The starting design was a nanobody (VHH) modelled against a type II toxin-antitoxin system RelE/ParE family toxin from Xanthobacter, whose sequence here may represent a single domain.

Target: MSFRLRATARRNIETIDAYLRAESPAAAVRTASRFLSTFERLSLFPYSGEPSSRPGVRVTAVPGTRYIVTYRVLPTRDVEVIAVIHSAQNRKT

Starting design: QVQLQESGGGLVQAGGSLRLSCAASGSTFSSYLMGWYRQAPGKLRELVAAITTDGEPLYADSVKGRFTISRDNAKNTVYLQMNSLKAEDTAVYYCNARRNLGGLSYKYWGQGTQVTVSS

Structure prediction before any mutation:
Amino acid sequence: MSFRLRATARRNIETIDAYLRAESPAAAVRTASRFLSTFERLSLFPYSGEPSSRPGVRVTAVPGTRYIVTYRVLPTRDVEVIAVIHSAQNRKT
Amino acid sequence: QVQLQESGGGLVQAGGSLRLSCAASGSTFSSYLMGWYRQAPGKLRELVAAITTDGEPLYADSVKGRFTISRDNAKNTVYLQMNSLKAEDTAVYYCNARRNLGGLSYKYWGQGTQVTVSS
């Protein structure tokens, strides 16, 4: 099993990185490492996140950050990362 | 390219301990998700434990609290400390290295080391 990033998730990560680099380059590096570690966990344990209100979409926190990941498990059991968003933006939508 | 060599398997009585090692050769060990899998006769290979590139350990439920995975990037080595061994832990244990780069998945396997737990 593996993971892949949807285009929206890649753009989210790029925007977050640009914001953090302007504030603290060290925080940007640490946050990118936490994102990767979370994707690696999902690739091994695809159901370790929680179901969301959207059918087939799961959510999980990125430890050590204020970000969450939304994702789905494909029929191949691979993980598709849909979005990376700030936890304050994780409202039922 | 990564080459993996397991060691530390053997025969042990139930309740005993073993420590497995996996030495990696090749470049960029620190960039790999490292894992231990096992396969008993007639069963599918299953994940036992993994350790992320950031050093976070992950465990299958069947081994939580008994097994500990660790990595030493300076020595290009991953370890599996196995305590409180049970007969159902008998299997060939395989080291695995995985890397996801730009949507491409690279996987490498060791040749395996036998662990046998006797009653």

Residues are numbered sequentially along each chain, not by an antibody scheme. All structures and binding outcomes were computed, not measured.

The binder's CDR2 lay along a target helix. Its T52 and E56 hydrogen-bonded to target S37, its T53 held target E40 through side chain and backbone, and its D54 and E56 formed salt bridges with target R34. Binder L33, L47 and L58 together covered target E40, R41, L44 and F45. In CDR3, R98 and N100 hydrogen-bonded to the backbone of target M1 and F3, respectively.

## Trial 1: Positions 58 and 98

L58->M/R98->H was predicted to weaken binding sharply. Binder L58 had rested against target R41 and F45, while R98 had reached the backbone of target M1. Histidine may have been too short for that role, but the variant had no reliable pose in which to check.

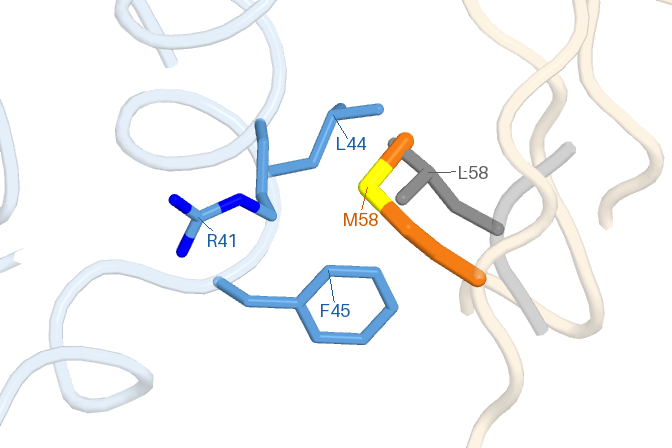
L58->M beside target R41, L44 and F45, with the old side chain gray, the new one orange and target residues blue, as in all close-ups. These views use one predicted model apiece and draw its polar contacts as dashes; the text counts only contacts that most of the models share.

## Trial 2: Aromatics at 58 and 98

L58->F/R98->Y was also predicted to weaken binding greatly. Rings replaced the leucine beside target F45 and the flexible, charged arginine near the target's N-terminus. The binder could not be placed with confidence, and neither edit could be blamed individually.

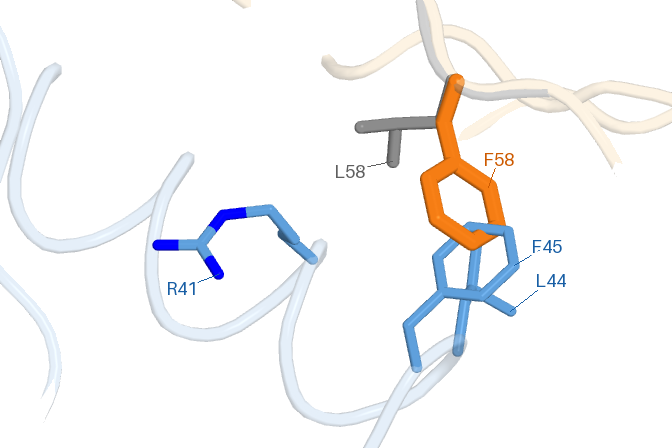
L58->F, overlaid on the earlier pose, near target R41, L44 and F45.

## Trial 3: Position 52

T52->S alone was predicted to weaken binding markedly. Threonine had hydrogen-bonded to target S37 and fitted against S37 and E40. Serine keeps the hydroxyl but lacks the methyl group, which may have supplied packing or oriented the hydroxyl. No dependable pose emerged to confirm this.

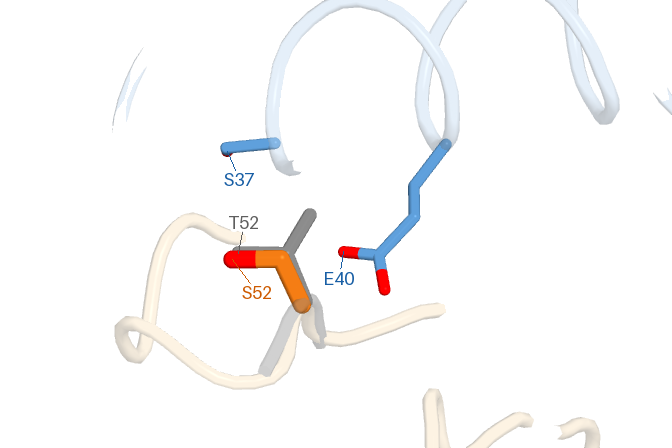
T52->S, overlaid on the earlier pose, with target S37 and E40.

## Trial 4: Position 58

On its own, L58->M was predicted to weaken binding. The pose became uncertain, perhaps because flexible methionine sat less snugly than branched leucine against target R41 and F45. The loss was smaller than in trial 1, suggesting that R98->H had added to the damage there.

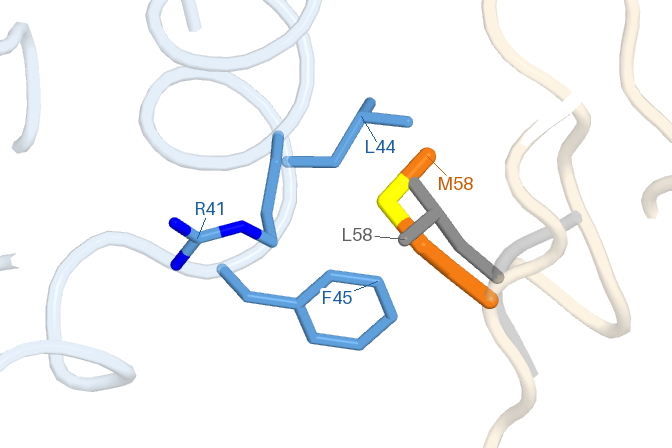
L58->M next to target R41, L44 and F45.

## Trial 5: Position 53

T53->H was predicted to strengthen binding and became the running best. Threonine had engaged only target E40. Histidine kept those interactions, added a hydrogen bond to target S33 and lay against S33, L36 and S37. Its polar ring apparently spanned neighbouring helical turns well enough to outweigh the loss of hydrogen bonds from binder T52 and E56 to target S37.

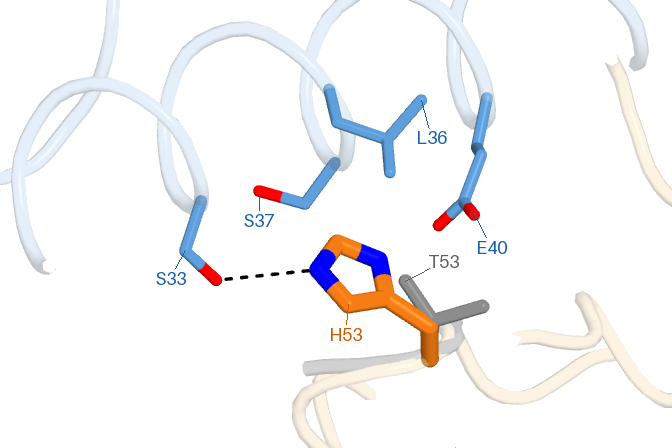
T53->H among target S33, L36, S37 and E40.

## Trial 6: Positions 50 and 54

Relative to the new running best, A50->L/D54->E was predicted to weaken binding severely. Binder A50 had only grazed target L44, while D54 had hydrogen-bonded to target S33 and paired with R34. Leucine may have crowded the interface, or the longer acid may have misplaced its charge; the pose was too uncertain to tell.

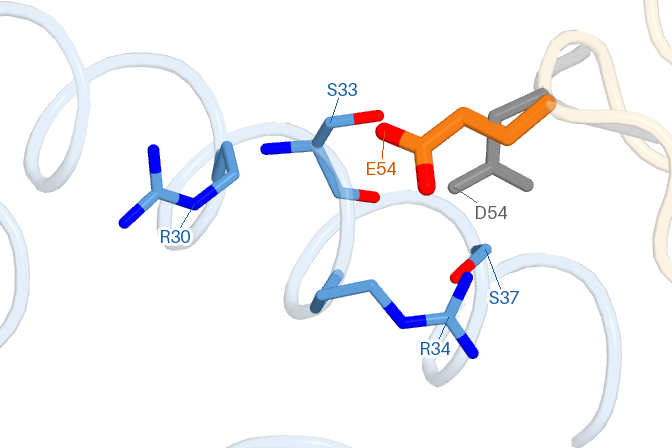
D54->E, overlaid on the earlier pose, near target R30, S33, R34 and S37.

## Trial 7: Positions 31 and 53

Together, S31->R/H53->W was predicted to weaken binding substantially. Binder S31 had made only glancing contact with target E40, whereas H53 had linked target S33 and E40. Bulkier tryptophan probably could not reproduce that link, although the arginine's share was unknown and no reliable pose resulted.

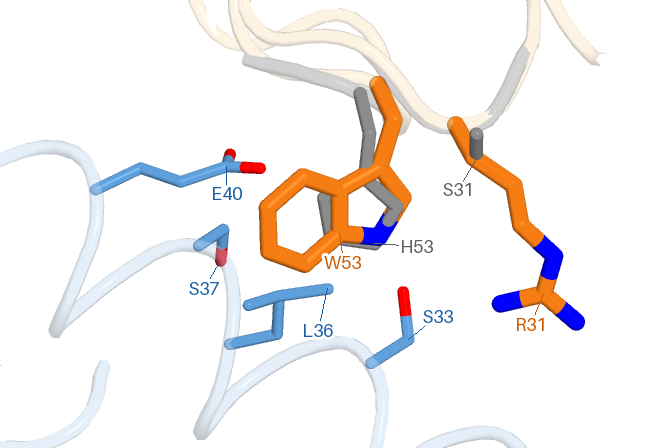
S31->R/H53->W, overlaid on the earlier pose, with target S33, L36, S37 and E40.

## Trial 8: Position 54

The single edit D54->W was predicted to weaken binding greatly. It removed the carboxylate that had engaged target S33 and R34, and left the binder without a settled placement. A large, neutral ring seemed poorly suited to this polar stretch of helix.

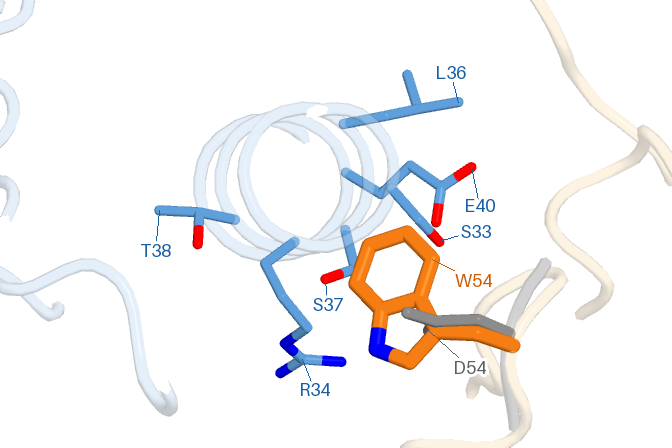
D54->W, overlaid on the earlier pose, near target residues including S33, R34, S37 and E40.

## Trial 9: Proline at 58

L58->P was predicted to weaken binding sharply. Proline has less reach than leucine toward target R41 and F45, and it also constrains the backbone and removes its NH. Either effect could explain why no convincing pose was found.

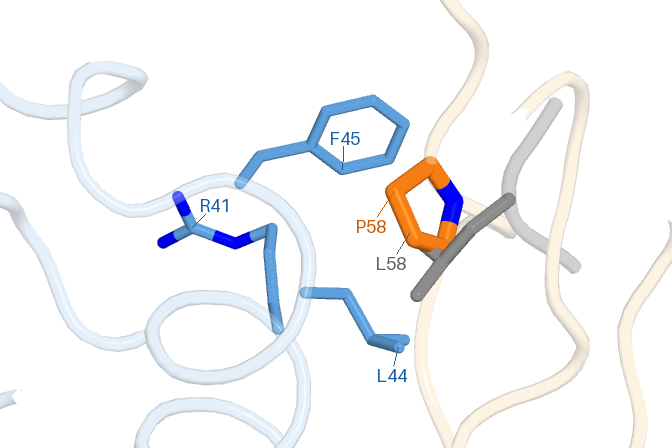
L58->P beside target R41, L44 and F45.

## Trial 10: Positions 54 and 58

The pair D54->Y/L58->M was predicted to weaken binding severely. Tyrosine gave up the charge that had paired with target R34, and methionine beside target F45 had already been unfavorable alone. The pose was unreliable, and tyrosine's own effect was not isolated.

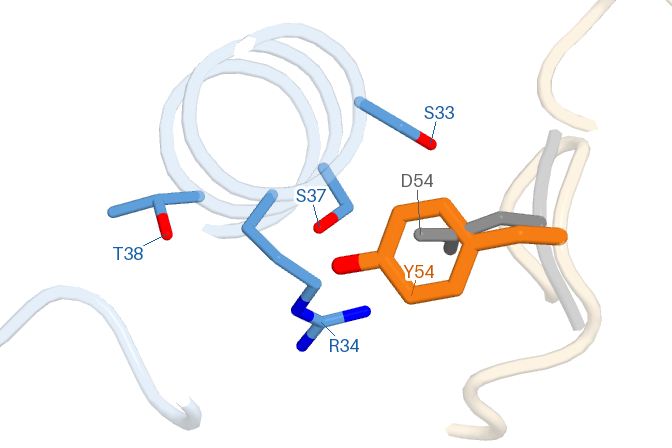
D54->Y, overlaid on the earlier pose, with target S33, R34, S37 and T38.

## Trial 11: Position 33

In CDR1, L33->R was predicted to weaken binding greatly. Leucine had nestled against target E40 and L44. Arginine could in principle pair with E40, but no trustworthy pose formed, suggesting that compact, nonpolar packing mattered more here than an opposite charge.

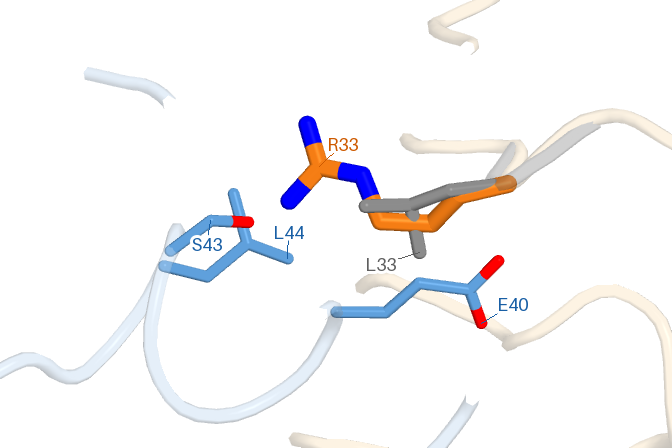
L33->R, overlaid on the earlier pose, near target E40, S43 and L44.

## Trial 12: Positions 100 and 104

N100->F/L104->D was predicted to strengthen binding, and both edits joined H53 in the running best. Phenylalanine gave up asparagine's hydrogen bond to the backbone of target F3 but packed against both F3 and E40. Binder D54 also gained a hydrogen bond to target S37. Position 104 had no lasting target contact before or after, so aromatic packing was the likelier explanation, though the edits were not tested separately.

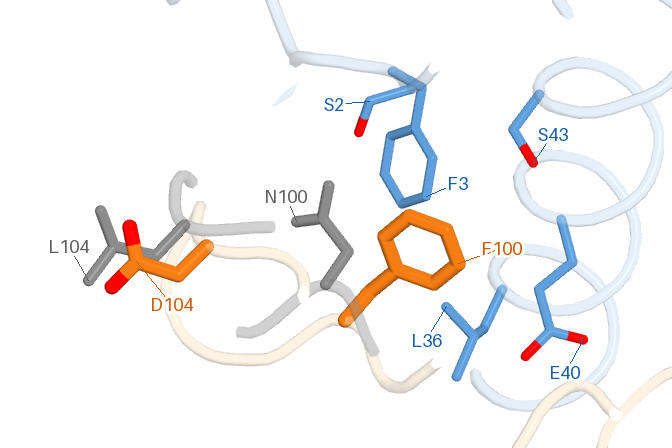
N100->F/L104->D with target S2, F3, L36, E40 and S43.

## Trial 13: Positions 58 and 107

L58->Y/K107->D was predicted to strengthen binding, and both edits were carried forward. Tyrosine lay against target R41 and F45 as leucine had, while position 107 made no steady contact in either form. Elsewhere, the backbone of binder L33 gained a hydrogen bond to target E40, and binder A50 settled against target L44.

In exchange, binder T52 lost its packing with target S37, and binder D54 lost its salt bridge to target R34 and sat near the like-charged target E40. These mixed changes did not clearly explain the gain or assign it to either edit.

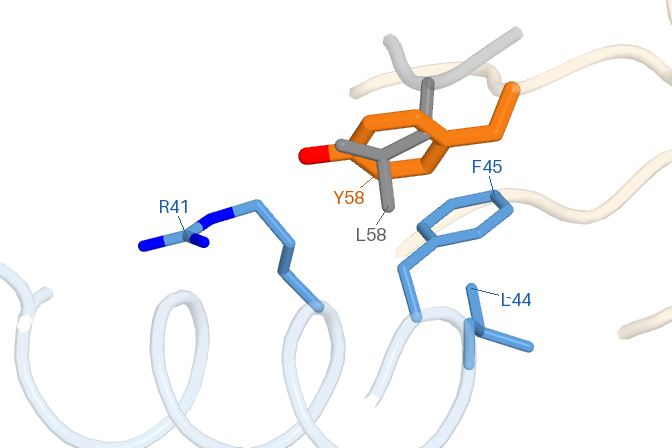
L58->Y beside target R41, L44 and F45.

## Trial 14: Positions 100 and 103

F100->R/G103->W was predicted to weaken binding markedly. In the running best, F100 touched target F3, L36, F39, E40 and S43; arginine retained only L36. Binder G103 had shared a backbone hydrogen bond with target L5, whereas tryptophan packed against target L5, I13, F35, L36 and F39.

The pose shifted. Binder D104 gained a salt bridge to target R10, but binder L33 lost its backbone bond to target E40, T52 its packing there, and H53 its hydrogen bond to target S33. The new contacts apparently did not repay the disruption along the helix.

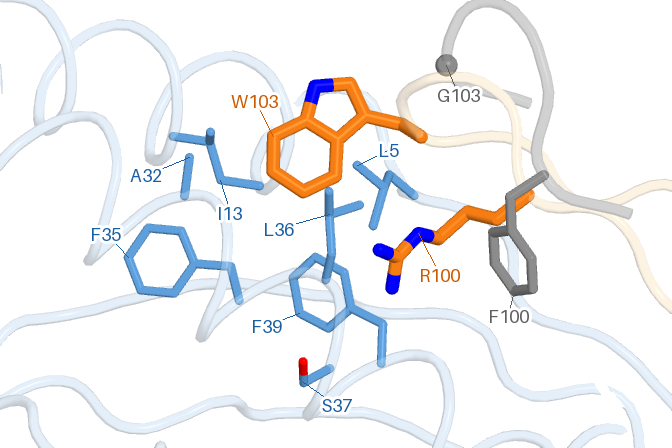
F100->R/G103->W, with the old binder overlaid on the new pose, near target residues including L5, I13, F35, L36 and F39.

## Trial 15: Positions 58 and 102

Y58->H/G102->L was predicted to weaken binding. Histidine kept tyrosine's contacts with target R41 and F45 and added L44. Binder position 102 went from brushing target R10 to making a backbone hydrogen bond with it. These contacts did not explain the loss.

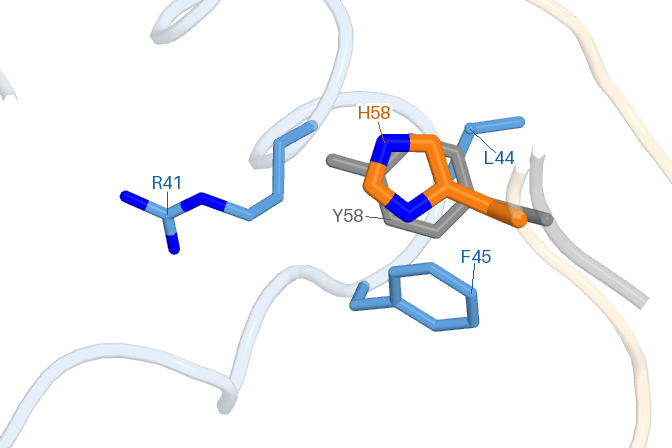
Y58->H next to target R41, L44 and F45.

## Trial 16: Positions 33 and 53

L33->A/H53->S was predicted to weaken binding severely. Binder L33 had covered target E40 and L44, and H53 had stretched from target S33 to E40. Shortening both probably removed much of the packing around E40, and the pose became uncertain.

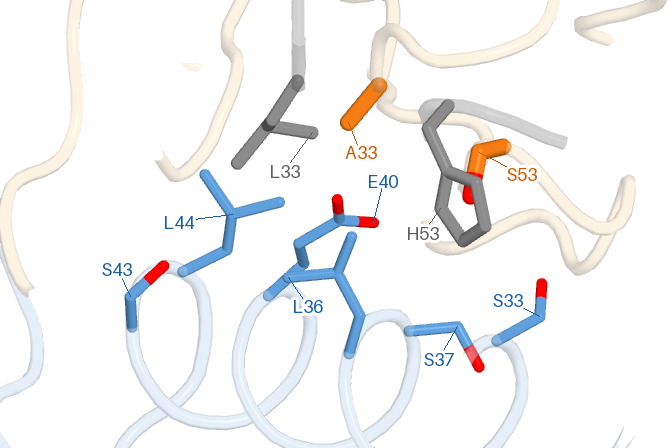
L33->A/H53->S with target S33, L36, S37, E40, S43 and L44.

## Trial 17: Positions 58 and 105

The combination Y58->D/S105->Y was predicted to weaken binding greatly. Aspartate removed the ring beside target R41 and F45, while tyrosine replaced a small serine that had packed against target F3 and hydrogen-bonded to its backbone. Without a reliable pose, lost packing and crowding both remained plausible causes.

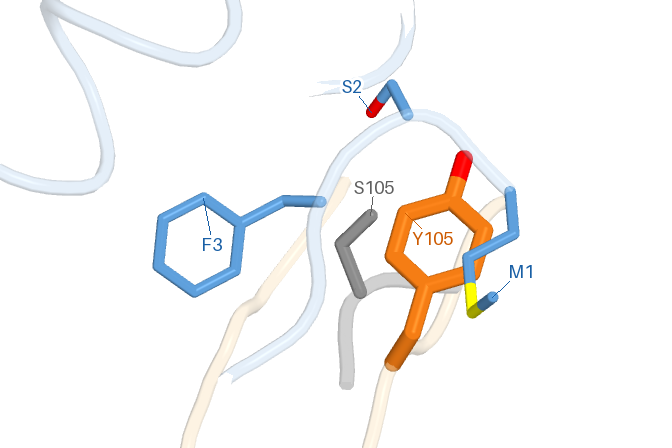
S105->Y, overlaid on the earlier pose, near target M1, S2 and F3.

## The final design and what the predictions favored

The best design came from trial 13 and carried T53->H/L58->Y/N100->F/L104->D/K107->D. Together, these edits were predicted to strengthen binding greatly over the start, with a confidently modelled interface.

Final design: QVQLQESGGGLVQAGGSLRLSCAASGSTFSSYLMGWYRQAPGKLRELVAAITHDGEPYYADSVKGRFTISRDNAKNTVYLQMNSLKAEDTAVYYCNARRFLGGDSYDYWGQGTQVTVSS

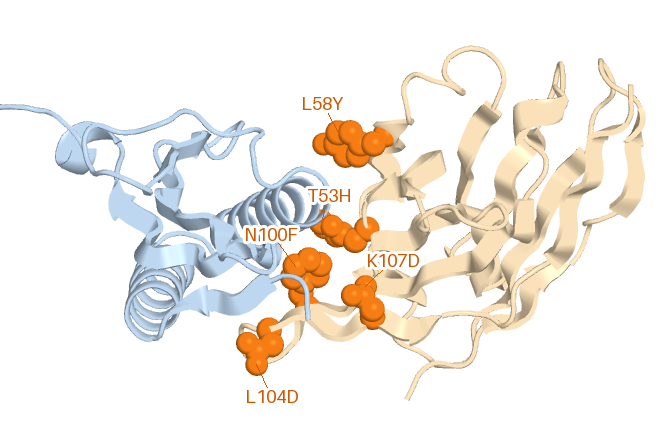
The final complex, with the target pale blue, the binder pale orange and side chains that differ from the start as orange spheres.

The predictions favored a binder that closely followed the target helix around E40. Binder position 53 suited histidine, which combined packing with hydrogen bonds to target S33 and E40. Beside it, threonine was preferred to serine at 52, and leucine to arginine at 33. Every variant replacing binder D54 fared much worse, although its salt bridge was absent from the final model.

The target's R41, L44 and F45 patch favored largely nonpolar cover from binder L47, A50 and Y58. In CDR3, the aromatic F100 bridged target F3 and the helix, while the small G103 and S105 paired with the backbone of the target strand at L5 and F3. Binder Y58 and F100 each arrived with an aspartate lacking steady target contact, so the evidence supported them as pairs with D107 and D104, respectively.

The clearest edits to avoid, each predicted to weaken binding alone, were arginine at 33, serine at 52, tryptophan at 54, and methionine or proline at 58. The predictions also argued against gaining new CDR3 contacts at the expense of the fit around target E40.